Student: What are we starting from, and how does it sit?
The target, a DUF427 domain-containing protein: MFKPKPIPPQPDQESVWDYPRPPRLESSTQHIQVIFNQITIADSHRTYRVLETSHPPVYYIPPEDIQMEYLHQTPRQSFCEWKGTANYYTIQAGDRQEVNAAWFYSDPTHEFAALKNYVAFYPSRMDACYIDEEKVQPQPGDFYGGWITKNIVGPFKGSVDSWGW
The starting minibinder: MVRVWKYKKKGDFLIHISDYKFPVREVIIILENAKGEKKIVRLPVNLAAGQPYDVELKSDRAELDPKKLTVILLNENNILTFTYPL

The predicted pose of the binder on its target:
């Protein structure tokens, strides 16, 4: 199959295939929670979400709404041509550690300047992530950190099976 | 080691770089089409030997339609080059 077939969205749904490219930055007042080792490490009503064709949204949380004592910057970096250089945090709480489980942009590109120092989490590395009390399903694969809820329809990029999309 | 994930519909490339044996101060990525036209991305970096590094490029394959990818890792004393057909 050379082309994925988008799932038609119901009126209360968003199709990731209707999202733009280049990506759009959008403010959100949805209730965002991140649970790590039974601790609520993030709780916010004032996030940004990034919308990009074929990807579930990624949420970026202001550090003021995060228990930052659990986040420790590492030397890992990556480059995104849209957003710039990403820096990474390891999350450590109690006896649990997840290496490079969150990221942020300290000097984002102009179009993404509002994300400066906001933190995105890989849902697969947390006990749970919630949007408006709905538990998030992680985007497949190891490279993208999209947040899947029932109102978001794919198919989604992220796994080896999406190679060639 | 360099691994490349290519998403043909969007012209996106995810390039994973690891396991190199010297510190890297610049990463150069070159996409070249059949006509020899090039897109060159030069990234100043401060990477320890073997430190994993990922690059996501937004190259529009329809406009350039690249056929070759070159990744160059360098510092003051060392150069390592990888070339991949696309």
């Amino acid at each position: 199959m050379f082309k994925p077939k988008p799932i038609p969205p119901q009126p209360d749904q968003e199709s990731v295939w209707d999202y733009p490219r280049p990506p759009r930055l959008e403010s959100s007042t949805q209730h965002i929670q991140v649970i790590f080792n039974q601790i609520t490490i993030a709780d916010s009503h004032r996030t940004y979400r990034v919308l990009e064709t074929s990807h579930p949204p990624v949420y970026y949380i202001p550090p003021e709404d995060i228990q930052m004592e659990y986040l420790h910057q590492t030397p890992r970096q990556s480059f995104c041509e849209w957003k710039g250089t990403a820096n990474y945090y390891t999350i450590q709480a109690g006896d649990r550690q997840e290496v490079n489980a969150a990221w942020f942009y300290s000097d984002p590109t102009h179009e993404f300047a509002a994300l400066k120092n906001y933190v995105a989490f890989y849902p697969s590395r947390m006990d749970a992530c919630y949007i408006d009390e709905e538990k998030v399903q992680p985007q497949p694969g190891d490279f993208y950190g999209g947040w899947i809820t029932k109102n978001i329809v794919g198919p989604f990029k992220g796994s080896v099976d999406s190679w060639g999309w | 080691m360099v691994r490349v994930w290519k998403y043909k519909k969007k012209g996106d490339f995810l390039i994973h770089i690891s396991d190199y044996k010297f510190p890297v101060r610049e990463v150069i990525i070159i996409l070249e089409n059949a006509k020899g036209e090039k897109k060159i991305v030069r990234l100043p970096v401060n990477l320890a030997a073997g430190q994993p590094y990922d690059v996501e490029l937004k190259s529009d394959r329809a406009e350039l339609d690249p056929k070759k990818l070159t990744v160059i890792l360098l510092n003051e004393n060392n150069i390592l080059t990888f070339t991949y057909p696309l």

Tutor: All structures and outcomes here are computed, not measured. The binder lays a strand along the target's, with Asp54 and Glu56 bonding backbone to backbone with target Phe79 and Glu81. Binder Leu43 and Val55 cover target Phe79, while binder Trp5 and Leu14 meet target Trp163 and Phe143. Binder Asp12 forms salt bridges with target Arg21 and Lys157. This design is the current lead, and each mutant edits whichever binder holds that place.

Student: Is the mutant with Leu14Val and Asp54Tyr a stronger binder?

Tutor: No, it is predicted to be far weaker. Binder Leu14 rests against target Phe143, and binder Asp54 pairs with target Arg76. Valine has less reach and tyrosine lacks the charge, so either could hurt, but the mutant has no reliable placement to inspect.

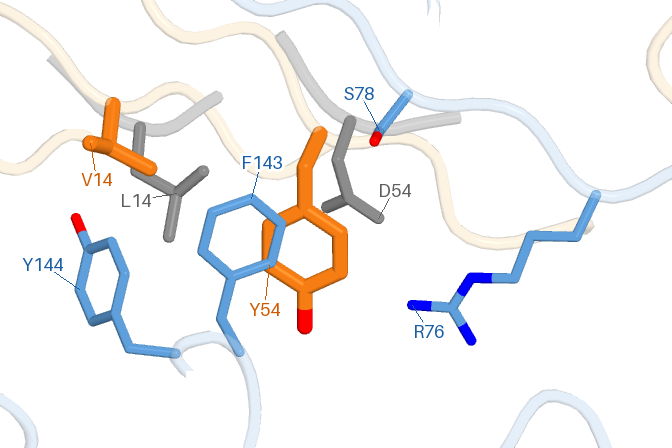
Leu14Val and Asp54Tyr with target Arg76, Phe143 and Tyr144, showing old side chains in gray, new ones in orange and target residues in blue. Throughout, dashed lines are the polar contacts of just the one model drawn; only those that persist from model to model count as bonds in the text.

Student: Any binding benefit from Lys6Arg with Leu43Glu?

Tutor: None. They are a large predicted liability, leaving the binder's position uncertain. Binder Lys6 only grazes target Trp163 and Gly164, and arginine keeps its charge. I suspect Leu43Glu more, since it puts an acid where a greasy side chain covers target Phe79.

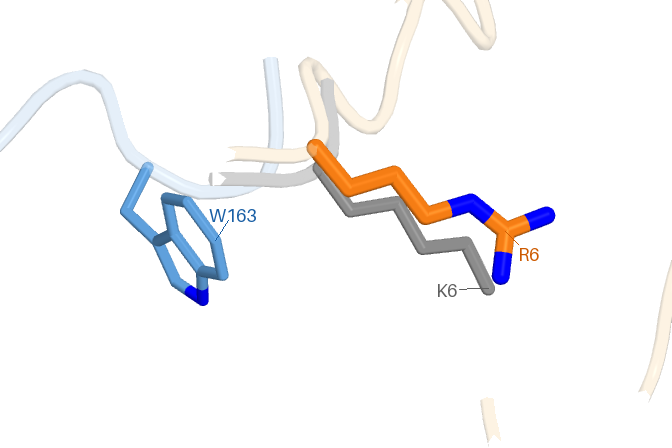
Lys6Arg beside target Trp163, with the mutant laid onto the earlier design's pose.

Student: Is it true that Tyr7Asp and Lys10Arg would leave binding unaffected?

Tutor: No, predicted binding rises, and this becomes the current lead. Where binder Tyr7 leans on target Lys157, aspartate forms a salt bridge. Binder Arg10 keeps lysine's contact with target Arg21 and adds hydrogen bonds to target Ser54 and the Thr53 backbone, despite nearby positive charges. Either edit could be responsible.

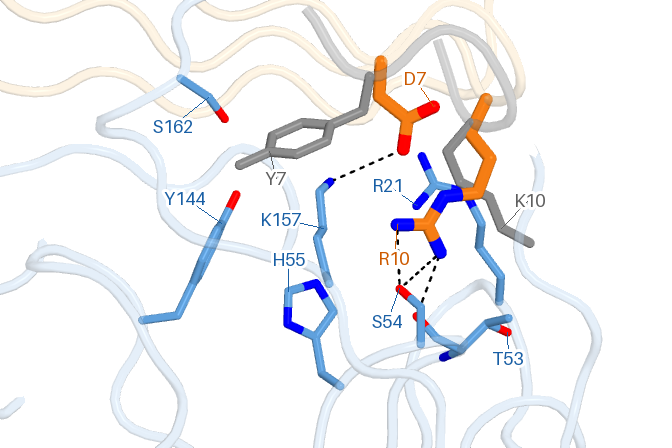
Tyr7Asp and Lys10Arg with target Arg21, Thr53, Ser54 and Lys157.

Student: Tell me whether Arg3Ala, Pro52Ala and Glu56Asn leave binding better or worse than the current lead.

Tutor: Far worse, by prediction. Binder position 3 stays off the target, and 52 only brushes it. Binder Asn56 keeps the backbone pairing but loses glutamate's hydrogen bond to target Tyr144 and its contact with that ring and Phe143, the likeliest cost.

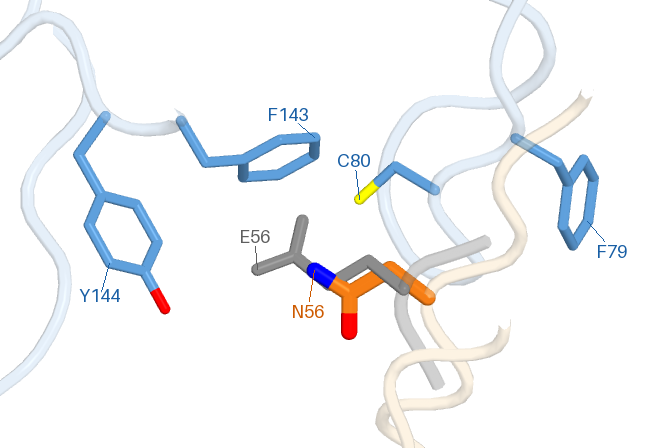
Glu56Asn with target Phe79, Phe143 and Tyr144.

Student: Does the mutant with Arg3Met and Asp60Leu bind more strongly?

Tutor: No, it is modelled as weaker. Neither position touches the target consistently, before or after. Binder Lys58 and Ser59 do lose hydrogen bonds to target Arg21 and Glu81, respectively, so the effect may be indirect, through the neighboring loop.

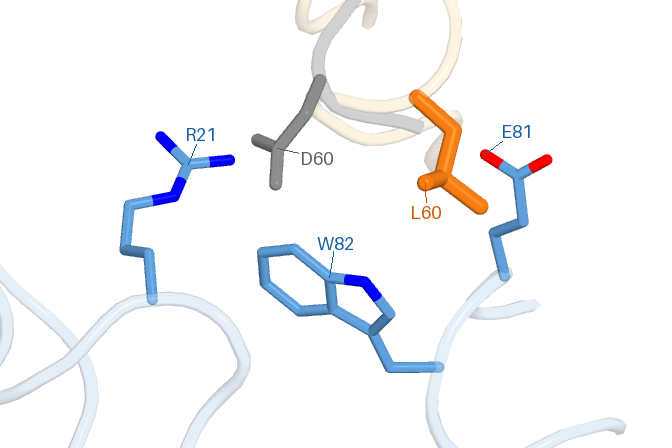
Asp60Leu with target Arg21, Glu81 and Trp82.

Student: Is there any benefit from Asp54His with Leu69Phe?

Tutor: None, and the predicted loss is large. Binder position 69 stays clear of the target. Binder His54 keeps its backbone pairing, but the salt bridge to target Arg76 becomes a hydrogen bond. That suggests the negative charge matters there.

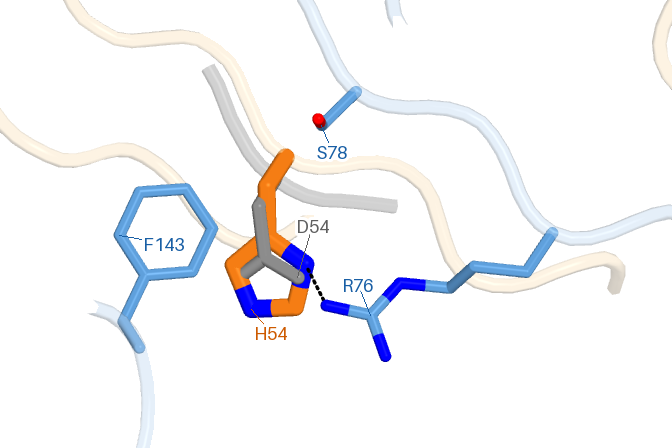
Asp54His with target Arg76, Ser78 and Phe143.

Student: Would Leu14Phe and Leu57His leave binding unchanged?

Tutor: No, expected binding drops sharply, with no dependable arrangement of the complex. Binder Leu14 fits against target Phe143, while binder Leu57 just skims target Glu81. Rings may be too bulky at either spot, though I cannot separate the two.

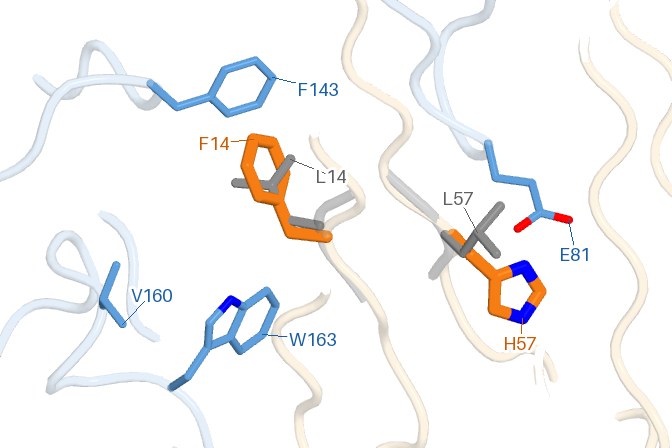
Leu14Phe and Leu57His with target Glu81, Phe143, Val160 and Trp163.

Student: Do Arg25Lys and Lys58Ser leave it better or worse than the current lead?

Tutor: Worse, the predictions say. Binder position 25 makes no lasting contact. Binder Ser58 still meets target Glu81 and Trp82, but loses lysine's salt bridge to target Glu52 and backbone bond to Arg21. Binder Glu56 also loses its bond to target Tyr144. Serine may offer too little to replace those contacts.

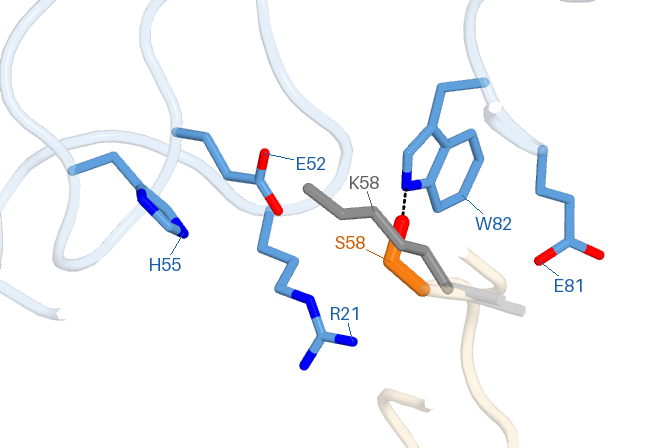
Lys58Ser with target Arg21, Glu52, Glu81 and Trp82.

Student: Is the mutant with Arg3Lys and Leu57Tyr a stronger binder?

Tutor: No, far weaker in the prediction, and it cannot be placed with confidence. Arg3Lys is a mild swap away from the target, so suspicion falls on tyrosine. Binder Leu57 hardly reaches target Glu81, but a ring there might disturb the pairing strand.

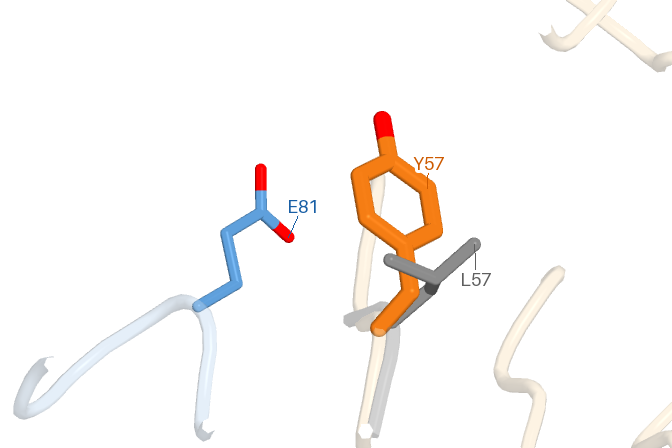
Leu57Tyr beside target Glu81.

Student: Any binding benefit from Arg10Leu with Lys58His?

Tutor: Yes, a predicted benefit, making this the current lead. Binder Leu10 gives up arginine's bonds to target Thr53 and Ser54, but stays against target Arg21 and gains a backbone bond to it. Binder His58 loses the bridge to target Glu52 yet nestles against target Glu81 and Trp82. Removing positive charge near target Arg21 and Lys157 may help, as may the ring's fit.

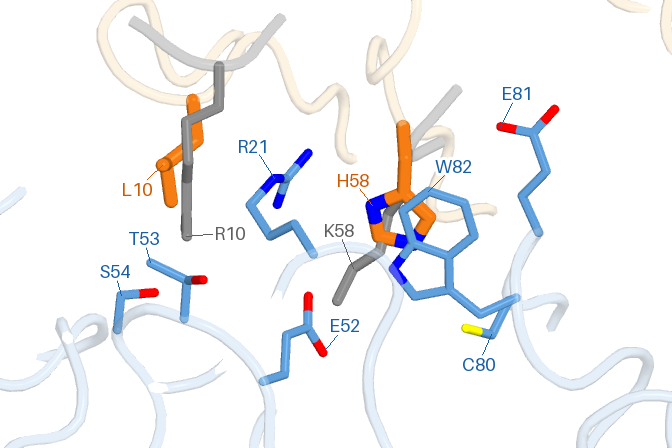
Arg10Leu and Lys58His with target Arg21, Glu52, Glu81 and Trp82.

Student: Is it true that Leu10Tyr and Lys39Glu would make no difference to binding?

Tutor: No, computed binding drops. Binder Tyr10 touches target Arg21 and Thr53 but lacks leucine's backbone bond. Lys39Glu removes a salt bridge to target Glu81, and binder Asp12 loses its bridge to target Lys157. These lost polar links probably add up.

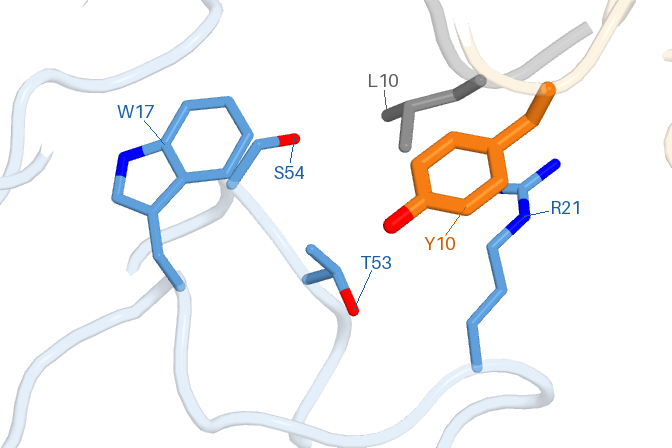
Leu10Tyr with target Trp17, Arg21 and Thr53.

Student: Tell me whether Asp7Pro and Glu56Gln leave binding better or worse.

Tutor: Worse, as modelled. Binder Pro7 loses aspartate's salt bridge to target Lys157. Binder Gln56 keeps the strand pairing but touches target Cys80 instead of bonding to Tyr144. Binder Leu10 also leaves target Arg21. Both acids look useful, though their effects are entangled.

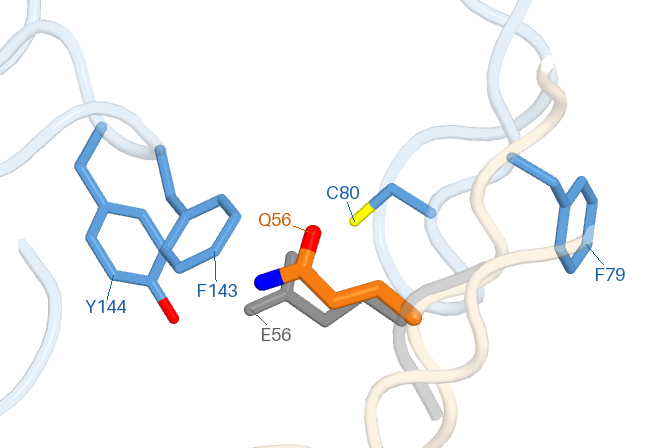
Glu56Gln with target Phe79, Cys80 and Tyr144.

Student: Do Leu10Tyr and His58Tyr make a stronger binder?

Tutor: No, a weaker one is predicted. Binder Tyr58 keeps histidine's contacts with target Glu81 and Trp82 and adds target Arg21 and Glu52. However, binder Tyr10 again lacks the backbone bond to target Arg21, and binder Asp12 and Glu56 lose hold of target Lys157 and Tyr144. The larger rings may displace useful neighbors.

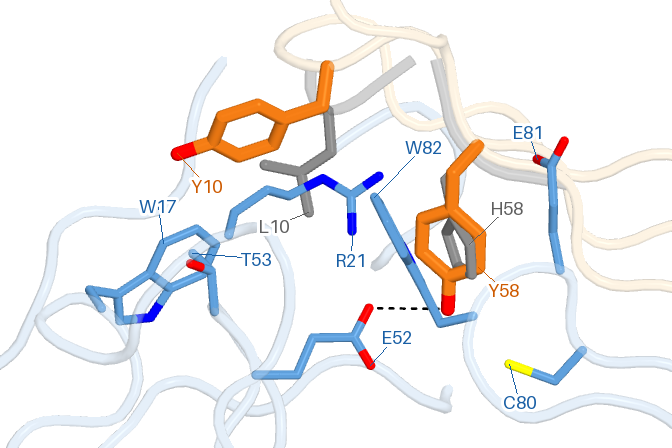
Leu10Tyr and His58Tyr with target Arg21, Glu52, Thr53 and Trp82.

Student: Any benefit from Leu14Ile, Tyr53Phe and Asp54Tyr?

Tutor: None. Together they are a heavy predicted liability. Binder Phe53 lies against target Gln77 and Ser78 just as tyrosine does. Binder Ile14 meets target Tyr144 instead of Phe143, and binder Tyr54 touches target Arg76 without a salt bridge. Those two changes are the likelier causes.

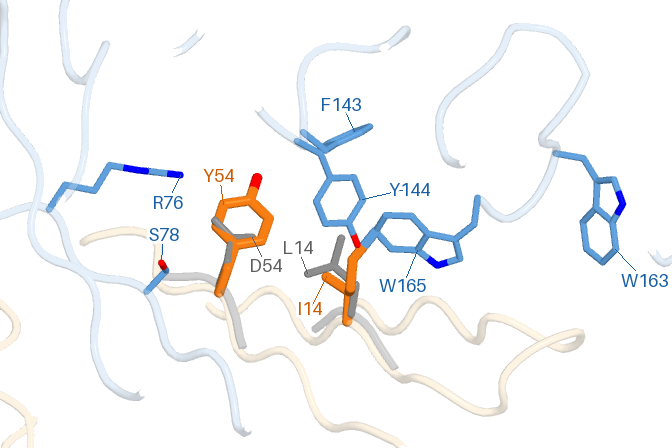
Leu14Ile and Asp54Tyr with target Arg76, Phe143 and Tyr144.

Student: Would binding be unaffected by Glu56Asp and His58Ser?

Tutor: No, it is expected to fall. Binder Asp56 keeps the charge and backbone pairing but not the hydrogen bond to target Tyr144, presumably because it is shorter. Binder Ser58 still touches target Trp82, but trades histidine's contacts with target Glu81 for a backbone bond to Arg21.

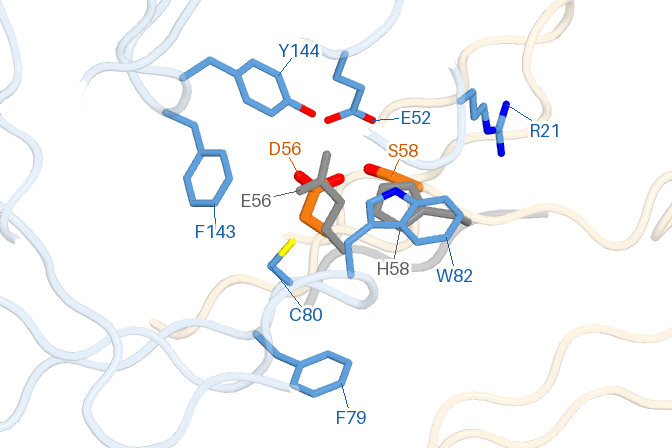
Glu56Asp and His58Ser with target Arg21, Trp82 and Tyr144.

Student: Tell me whether Lys9Ile, Leu74Lys and Tyr84Phe do better or worse than the current lead.

Tutor: Better, by prediction, so this becomes the current lead. Binder Lys9 touches target Trp17, whereas isoleucine tucks among target Phe2, Lys3, Pro4 and Trp165. Binder Trp5 gains target Val160, and binder Asp7 bonds to target Trp165. Filling that largely hydrophobic patch is the plausible gain, though the edits at 74 and 84, away from the interface, may contribute.

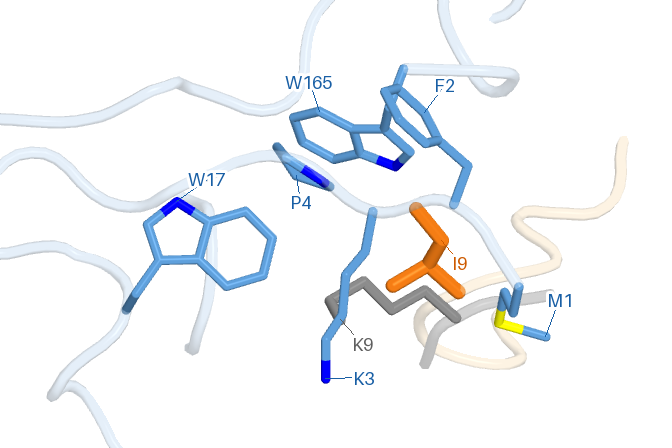
Lys9Ile with target Phe2, Lys3, Pro4, Trp17 and Trp165.

Student: Is the mutant with Gln51Val, Asp54Gln and Glu56Pro a stronger binder?

Tutor: No, it is computed to be much weaker, with no trustworthy pose. Valine cannot make binder Gln51's side-chain bond to the target Pro75 backbone, and glutamine cannot form a salt bridge with target Arg76. Proline lacks the backbone NH used in strand pairing. Any of these could contribute.

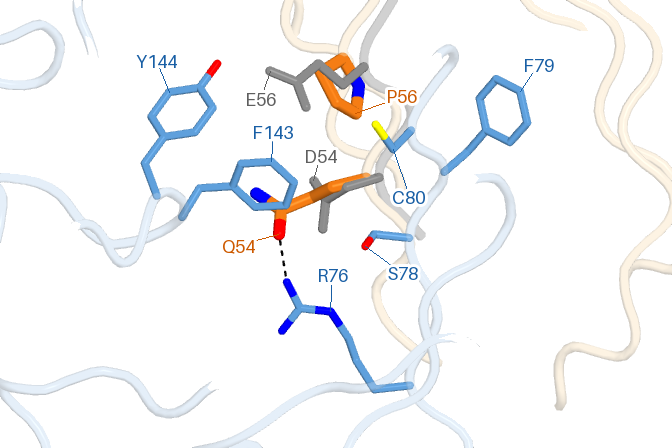
Asp54Gln and Glu56Pro with target Arg76, Phe79 and Tyr144.

Student: Any binding benefit from Ile9Leu with Leu10Ala?

Tutor: None, and predicted binding falls steeply. Binder Leu9 keeps target Pro4 and meets Trp17, but loses Phe2, Lys3 and Trp165. Binder Ala10 still touches target Arg21, without the backbone bond. Binder Trp5 and Asp7 lose contacts too, suggesting that this loop depends on side-chain shape as well as greasiness.

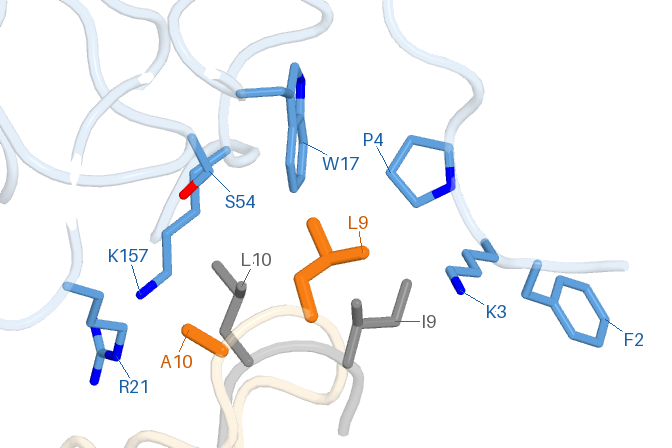
Ile9Leu and Leu10Ala with target Phe2, Pro4, Trp17 and Arg21.

Student: Which design comes out best overall?

Tutor: The current lead, which carries Tyr7Asp, Lys9Ile, Lys10Leu, Lys58His, Leu74Lys and Tyr84Phe relative to the start. It is predicted to bind far better than the starting design, with a confidently modelled interface.
Its sequence: MVRVWKDKILGDFLIHISDYKFPVREVIIILENAKGEKKIVRLPVNLAAGQPYDVELHSDRAELDPKKLTVILKNENNILTFTFPL

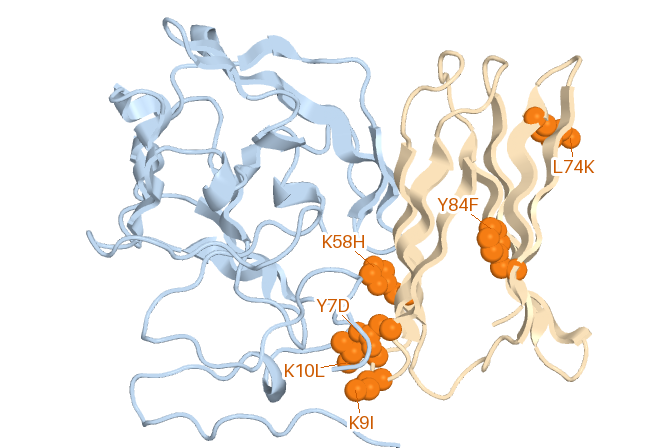
The whole final complex, with the target pale blue, the binder pale orange and side chains that differ from the start as orange spheres.

Student: So what does this target want from a binder?

Tutor: The predictions favor a strand paired with target Phe79 and Glu81, carrying binder Asp54 for target Arg76, Glu56 for target Tyr144, and His58 against target Trp82. They favor acids at binder 7 and 12 facing target Lys157 and Arg21, and lysine at binder 39 facing target Glu81.

They also favor closely fitted hydrophobic side chains: binder Ile9 among target Phe2, Pro4 and Trp165, Leu10 beside target Arg21, Trp5 and Leu14 against target Val160 and Trp163, and Leu43 over target Phe79.

Every mutant combines edits, so individual preferences remain inferences. Still, the predictions argue against replacing binder Leu14, Asp54 or Glu56, even with close relatives, and against an acid at binder 39 or 43, a ring at 57, tyrosine at 10 or serine at 58.